Engineer: An aspartate midway along an acid-rich helix marks our site on the target, a bacterial MmcQ-like protein. The binder is an antibody Fv.

The target sequence: MRDPIMAYCLSKKGALEDYPFGPLPVVMKVGGKMFALLTIADQKVSHISLKCDPVIAANLREQHEAVQPGYHLNKKHWNTVTIDGSLSEADLQDMIDHSYDLVLNTLPKAKRLAITQRLVSLDGEAT

The starting design: VH: QVQLVQSGAEVKKPGASVKVSCKASGYTFTDYDMNWVRQAPRQGLEWMGMIRPFDYITRYAQKFKDRVTMTRDTSTSTVYMELSSLRSEDTAVYYCARQVSDTDRGRAFDYWGQGTLVTVSS VL: DIVMTQTPLSLSVTPGQPASISCRSSESLVGFGGNTKLYWYLHKPGQPPQLLIYLASNRASGVPDRFSGSGSGTDFTLKISRVEAEDVGVYYCMQNKGGLATFGGGTKVEIK

This is the structural model for those sequences.
Amino acid sequence: MRDPIMAYCLSKKGALEDYPFGPLPVVMKVGGKMFALLTIADQKVSHISLKCDPVIAANLREQHEAVQPGYHLNKKHWNTVTIDGSLSEADLQDMIDHSYDLVLNTLPKAKRLAITQRLVSLDGEAT
Amino acid sequence: QVQLVQSGAEVKKPGASVKVSCKASGYTFTDYDMNWVRQAPRQGLEWMGMIRPFDYITRYAQKFKDRVTMTRDTSTSTVYMELSSLRSEDTAVYYCARQVSDTDRGRAFDYWGQGTLVTVSS
Amino acid sequence: DIVMTQTPLSLSVTPGQPASISCRSSESLVGFGGNTKLYWYLHKPGQPPQLLIYLASNRASGVPDRFSGSGSGTDFTLKISRVEAEDVGVYYCMQNKGGLATFGGGTKVEIK
Repeated sequence: MRDPIMAYCLSKKGALEDYPFGPLPVVMKVGGKMFALLTIADQKVSHISLKCDPVIAANLREQHEAVQPGYHLNKKHWNTVTIDGSLSEADLQDMIDHSYDLVLNTLPKAKRLAITQRLVSLDGEAT
Repeated sequence: QVQLVQSGAEVKKPGASVKVSCKASGYTFTDYDMNWVRQAPRQGLEWMGMIRPFDYITRYAQKFKDRVTMTRDTSTSTVYMELSSLRSEDTAVYYCARQVSDTDRGRAFDYWGQGTLVTVSS
Repeated sequence: DIVMTQTPLSLSVTPGQPASISCRSSESLVGFGGNTKLYWYLHKPGQPPQLLIYLASNRASGVPDRFSGSGSGTDFTLKISRVEAEDVGVYYCMQNKGGLATFGGGTKVEIK
């Protein structure tokens, strides 16, 4: 059974996992762009880095010790969140949705529509 | 065109189990969570639980968690709700409802099945 | 569990007149980014429920602009500016803040 946070990231439309930096962090991409970076410790996601609107990001860092500027990422646009139980599953899912949507909206319109309006067209495809 | 088609009406005796199905079409089945909501006669809507078809993670309302099981079959794009140890109070119409999960719409239930009447009588 | 309380239990409305339905939650529904995790549904006889309002104030696709939602925190209102015959049914508020959804008790709207 996969870690619930990793599983939720992969449940987003068109989400793919990738390993551009070696086995860790696990990078979640949509349309070829990163929306989440996951650090695994003891078979659990220990940290997740997520894109965030800069104003919301600053407010979250003030409200939550678990939320810090993005580790090795643009610190204006990315937070790194420690998974220590202080943020609820629902809060984490909202943060993942926010990052996913921000990244999706950077894609060309045709690519966004291909991802979000994707039907069951790939079911049954051999390759 | 999103469509949720549920199995037909059922009549059960107290103590039995019922398994209601909900077949999804018109969208990618694993992209959306599925909820079950029921309505007993002259009562309001009552949330029972949800399943995420992508990885079959479930969440159940406390009232039902010892008696309800939600499953799915990705090959048929179908979600199932099984309620055991039926009582007359479980007589209700049971609905499946698709849930969005995004910043724009939150966690709304945007499409509903037609409902399945389950009657529990001695 | 977050308790959702609706008032009134029922409304009998002359066609063309306004209607107002109140929903109160036992705790704040404000979540990530200030969004309010409140939803309104209409359940017409013989039909499944349908989504009317999401995130407290946004109309779902195809919902007429005579429907409006407002409120934040714990106190919410659904307004119908001019009730029409097709608006008859039971209206429900729902919260889904923590992934364990709960519904209000419902408000039945009838035509006088």

How should I read your answers?

Analyst: All structures and binding outcomes here are computed rather than measured, so they may be mistaken. H: and L: mark the binder's heavy and light chains, each numbered sequentially, and target residues have no prefix. The start, our initial running best, has no reliable placement on the target.

Engineer: Does H:D55S make it a weaker binder?

Analyst: Yes, it is predicted to be weaker. Serine removes a negative charge from CDR-H2, but neither version docks convincingly, so contacts cannot explain the loss.

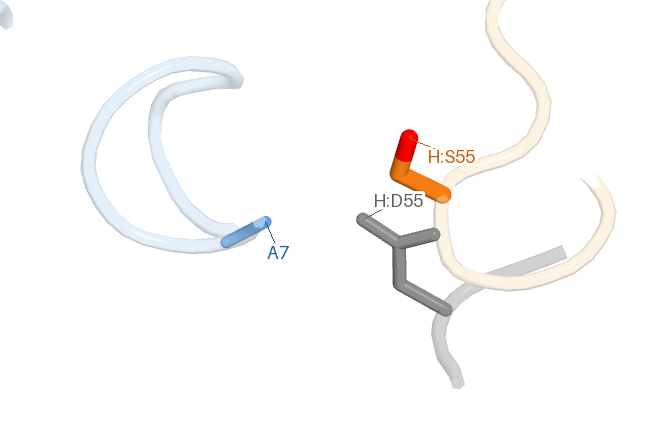
H:D55S is shown with target Ala7, the old side chain in gray, the new one in orange and the target in blue. Here and below, any dashes link polar atoms that lie close in one sampled model; the description keeps to bonds found in a majority of the models.

Engineer: Does H:R59N disrupt association with the target?

Analyst: Yes, predicted association suffers. A long, positive CDR-H2 side chain becomes a short, neutral amide, with no trustworthy interface before or after. We keep the start.

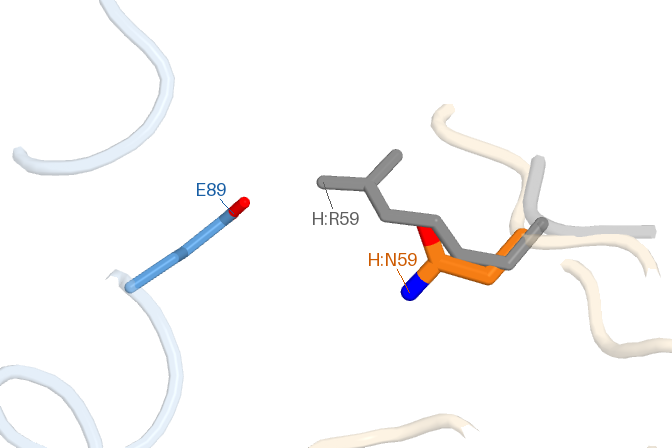
H:R59N is shown with target Glu89.

Engineer: Characterise the binding outcome of L:F32W.

Analyst: Impaired binding, as modelled. Tryptophan enlarges an aromatic side chain in CDR-L1, but the binder's placement stays too uncertain to blame a particular clash.

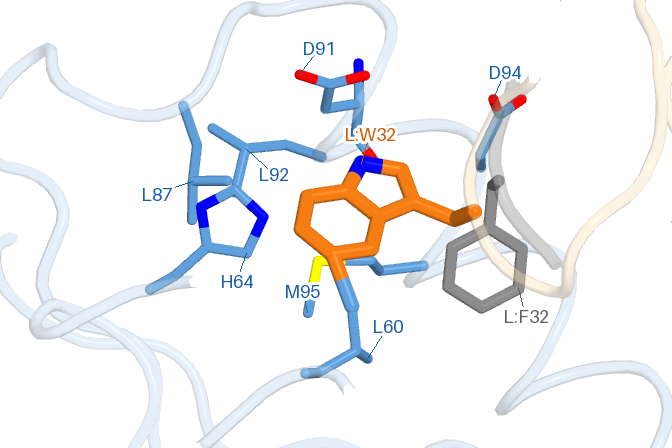
L:F32W is shown with target residues including Leu60, His64, Asp94 and Met95.

Engineer: Does binding survive H:R52T intact?

Analyst: No, it is expected to weaken. Threonine gives up arginine's reach and charge in CDR-H2, and there is no dependable structure to show why that matters.

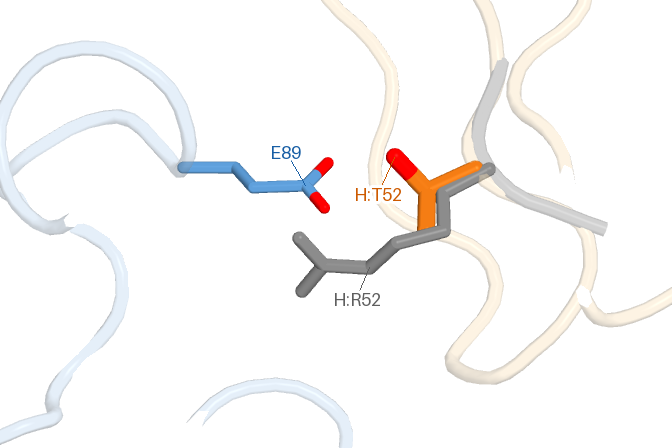
H:R52T is shown with target Glu89, the old binder laid onto the new pose.

Engineer: For H:R52I, which way does binding move?

Analyst: Downward in the prediction, again without a settled binding mode. Both a polar and a hydrophobic replacement lose to arginine, which may reflect its charge or length, or their shared branching near the backbone. The start remains the running best.

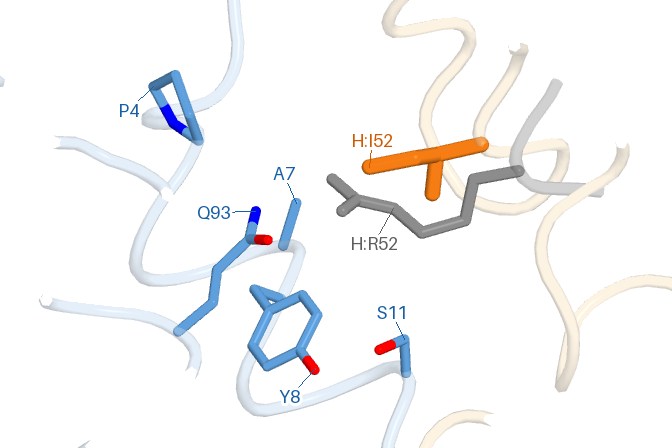
H:R52I is shown with target Pro4, Ala7, Tyr8, Ser11 and Gln93.

Engineer: Does H:T28I make this a weaker binder?

Analyst: No, a stronger one is predicted, and it becomes the running best. The binder now takes a defined position, with H:Ile28 in CDR-H1 just grazing Arg118. Replacing threonine's hydroxyl with hydrocarbon may suit this spot, though so faint a contact hardly explains the gain.

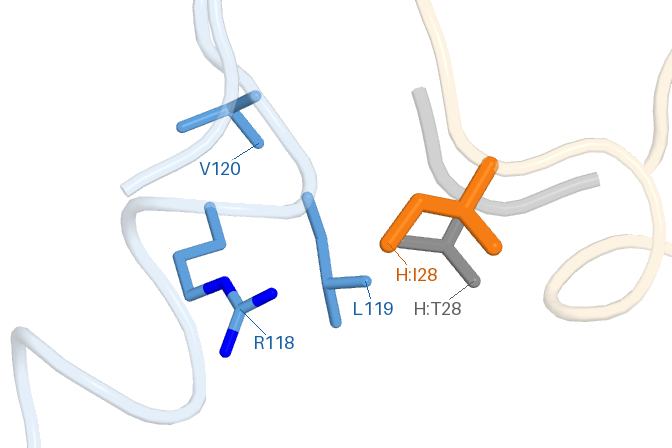
H:T28I is shown with target Arg118, Leu119 and Val120.

Engineer: Does adding L:F32I disrupt association?

Analyst: No, modelled association is promoted, and the change is carried forward. In the running best, L:Phe32 rests against Ile56, Leu60, Asp94, Met95 and His98. Isoleucine keeps Leu60, Asp94 and Met95, leaves Ile56 and His98, and adds Asp91. Given tryptophan's earlier loss, I infer that a compact hydrophobic group fits between these helices better than a broad ring.

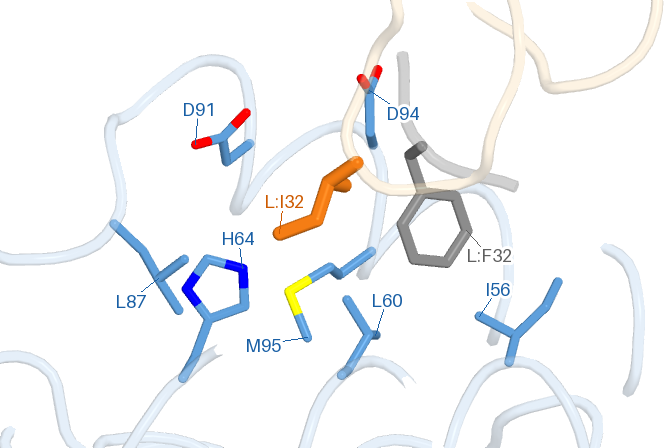
L:F32I is shown with target residues including Ile56, Leu60, Asp91, Asp94 and Met95.

Engineer: How would you characterise the outcome of H:D102A?

Analyst: Predicted binding is impaired, so the aspartate stays. H:Asp102 in CDR-H3 only brushes Asp97 and Asp101, whereas alanine sits against Asp97. H:Thr103 also gains contact with Tyr100, and L:Ile32 a backbone hydrogen bond to Asp94. However, H:Tyr32 leaves Lys13, and backbone hydrogen bonds from H:Ser101 to Lys12 and from H:Thr103 to Asp101 disappear. Removing an acid near other acids looks attractive, but the rearrangement seems to cost more than it returns.

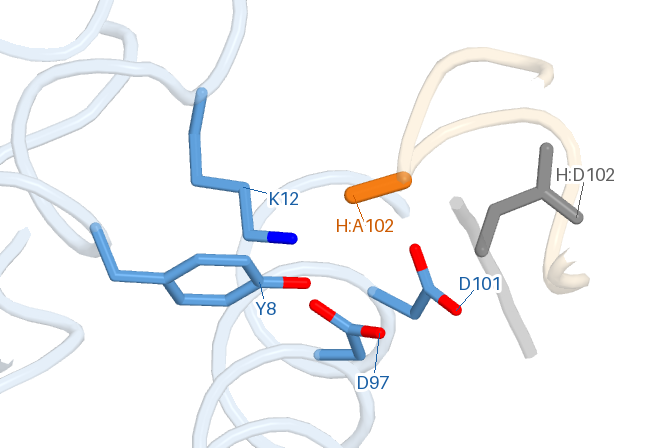
H:D102A is shown with target Tyr8, Lys12, Asp97 and Asp101.

Engineer: Does binding come through H:F54I intact?

Analyst: No, computed binding weakens sharply. H:Phe54 in CDR-H2 lies against Leu10 and Ser11, and with isoleucine the binder loses its defined position. The flat ring probably covers this helix surface in a way a branched side chain cannot.

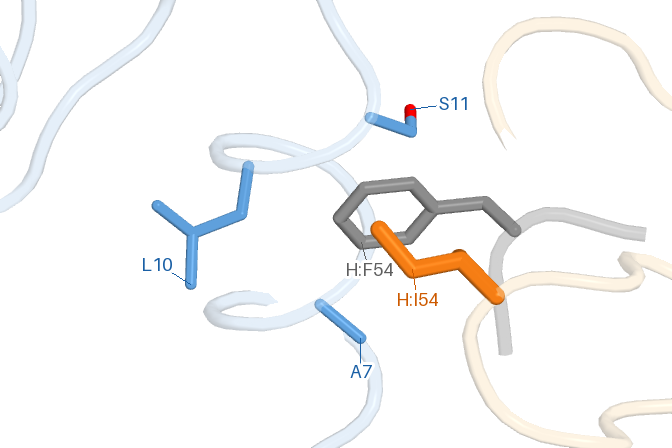
H:F54I is shown with target Ala7, Leu10 and Ser11.

Engineer: In which direction does H:D55K take binding?

Analyst: Steeply downward, by prediction. H:Asp55 makes only glancing contact with Ala7, yet reversing its charge leaves no credible complex. Serine also lost here, so aspartate may support the loop's shape or charge balance. Its target contact alone does not explain the result.

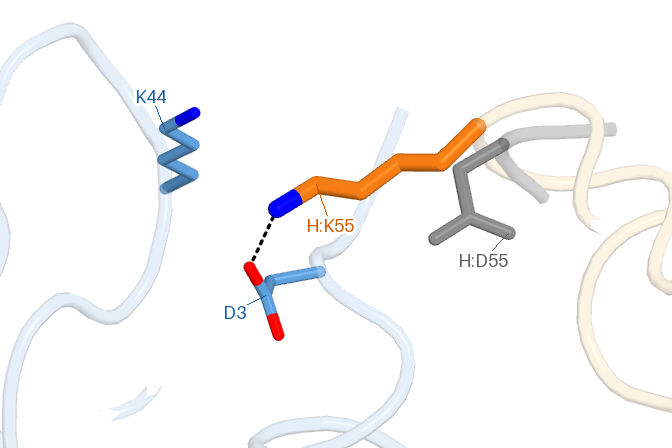
H:D55K is shown with target Asp3 and Lys44, the old binder laid onto the new pose.

Engineer: Does H:R107T make the binder weaker?

Analyst: Yes, far weaker in the model. H:Arg107 in CDR-H3 forms salt bridges with Asp94 and Asp97, about a helical turn apart. Short, neutral threonine cannot replace them, which likely explains why this variant has no reliable placement.

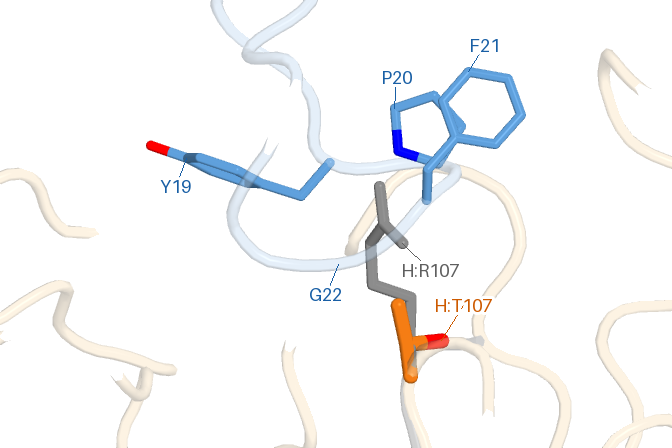
H:R107T is shown with target Tyr19, Pro20, Phe21 and Gly22, the old binder laid onto the new pose.

Engineer: Is association disrupted by L:G31E?

Analyst: Yes, severe disruption is predicted, and the running best stands. L:Gly31 in CDR-L1 just skims Asp94, and with glutamate the docking becomes uncertain. Repulsion between the acids is plausible, as is a cost from losing glycine's flexibility.

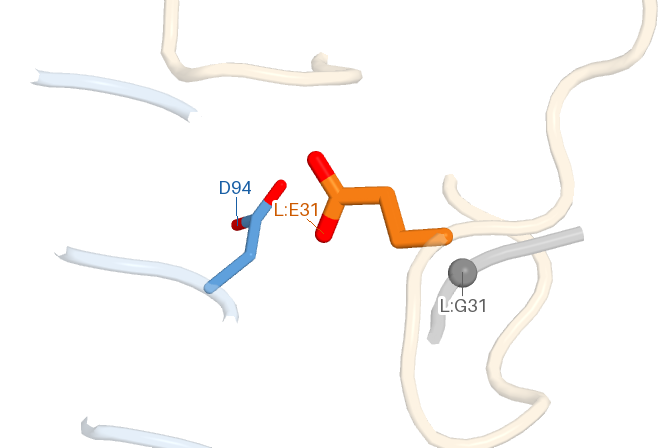
L:G31E is shown with target Asp94, the old binder laid onto the new pose.

Engineer: Characterise the outcome of L:G33L.

Analyst: Greatly improved binding is predicted, making this the running best. L:Gly33 scarcely reaches Ile56, while leucine settles against Asp94 and His98. It probably fills space that glycine leaves empty, and it restores a CDR-L1 contact with His98 that went with L:Phe32.

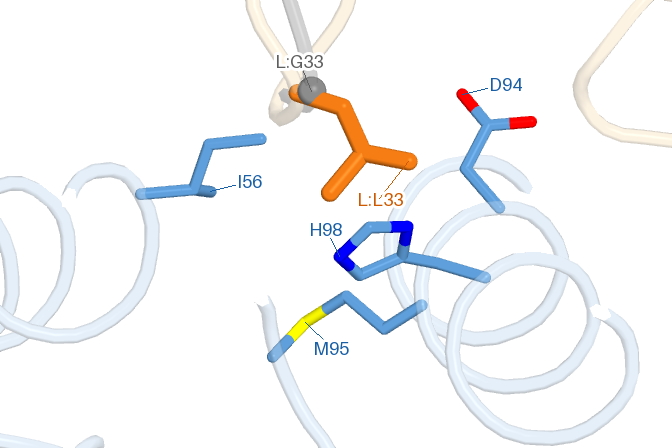
L:G33L is shown with target Ile56, Asp94, Met95 and His98.

Engineer: With that leucine present, does binding survive L:G31E intact?

Analyst: No, it is predicted to weaken, so glycine stays. This time the complex remains defined, with L:Glu31 pressed against the similarly charged Asp94. H:Thr103 gains packing against Asp101, and L:Leu33 against Met95, but these apparently do not compensate. Charge repulsion fits both trials of this change.

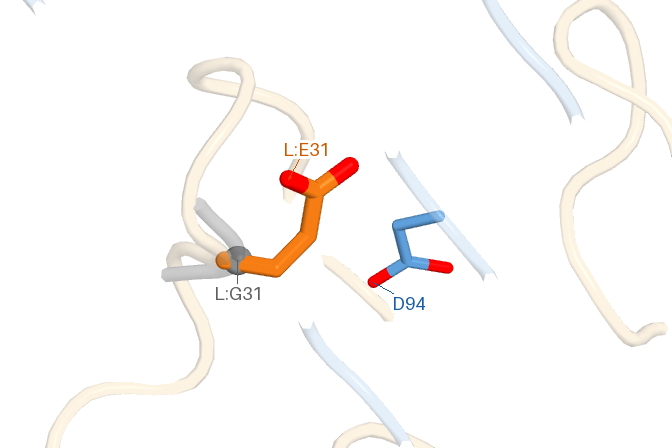
L:G31E is shown with target Asp94.

Engineer: Which design is best overall?

Analyst: The variant with H:T28I + L:F32I + L:G33L, which is predicted to bind far better than the start and has a confidently modelled interface.

Its sequence: VH: QVQLVQSGAEVKKPGASVKVSCKASGYIFTDYDMNWVRQAPRQGLEWMGMIRPFDYITRYAQKFKDRVTMTRDTSTSTVYMELSSLRSEDTAVYYCARQVSDTDRGRAFDYWGQGTLVTVSS VL: DIVMTQTPLSLSVTPGQPASISCRSSESLVGILGNTKLYWYLHKPGQPPQLLIYLASNRASGVPDRFSGSGSGTDFTLKISRVEAEDVGVYYCMQNKGGLATFGGGTKVEIK

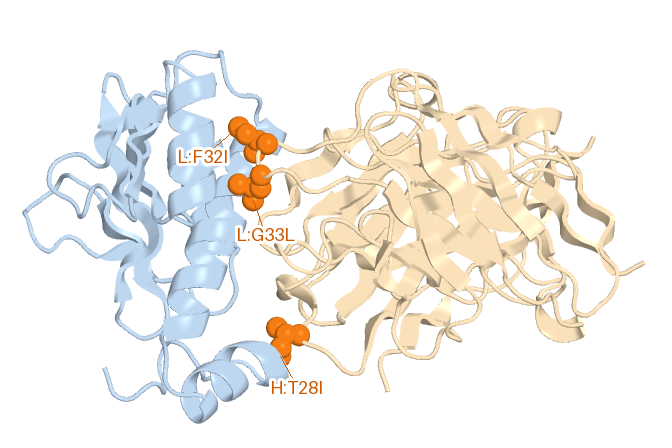
The whole final complex is shown with the target in pale blue, the binder in pale orange and the side chains of H:T28I + L:F32I + L:G33L as orange spheres.

Engineer: What does this target want from a binder?

Analyst: The predictions favor long, positive side chains facing the acidic helix: H:Arg107 pairs with Asp94 and Asp97 and hydrogen-bonds to Tyr8, L:Lys37 pairs with Asp94, and H:Arg59 with Glu89. Hydrogen bonds extend the interface, from H:Thr103 to His98 and Asp101, the H:Ser101 backbone to Lys12, and H:Tyr32 to Lys13.

They also favor hydrophobic groups shaped to each patch: compact L:Ile32 against Leu60, His64, Asp91 and Met95, L:Leu33 against Asp94 and His98, H:Ile28 against Leu119, and aromatic H:Phe54 over Leu10 and Ser11. They weigh against glutamate in place of L:Gly31, a bulky ring in place of L:Ile32, and losing the ring of H:Phe54 or the charge of H:Arg107. H:Arg52, H:Asp55 and H:Asp102 also fare better than the replacements tried, even without substantial target contacts of their own.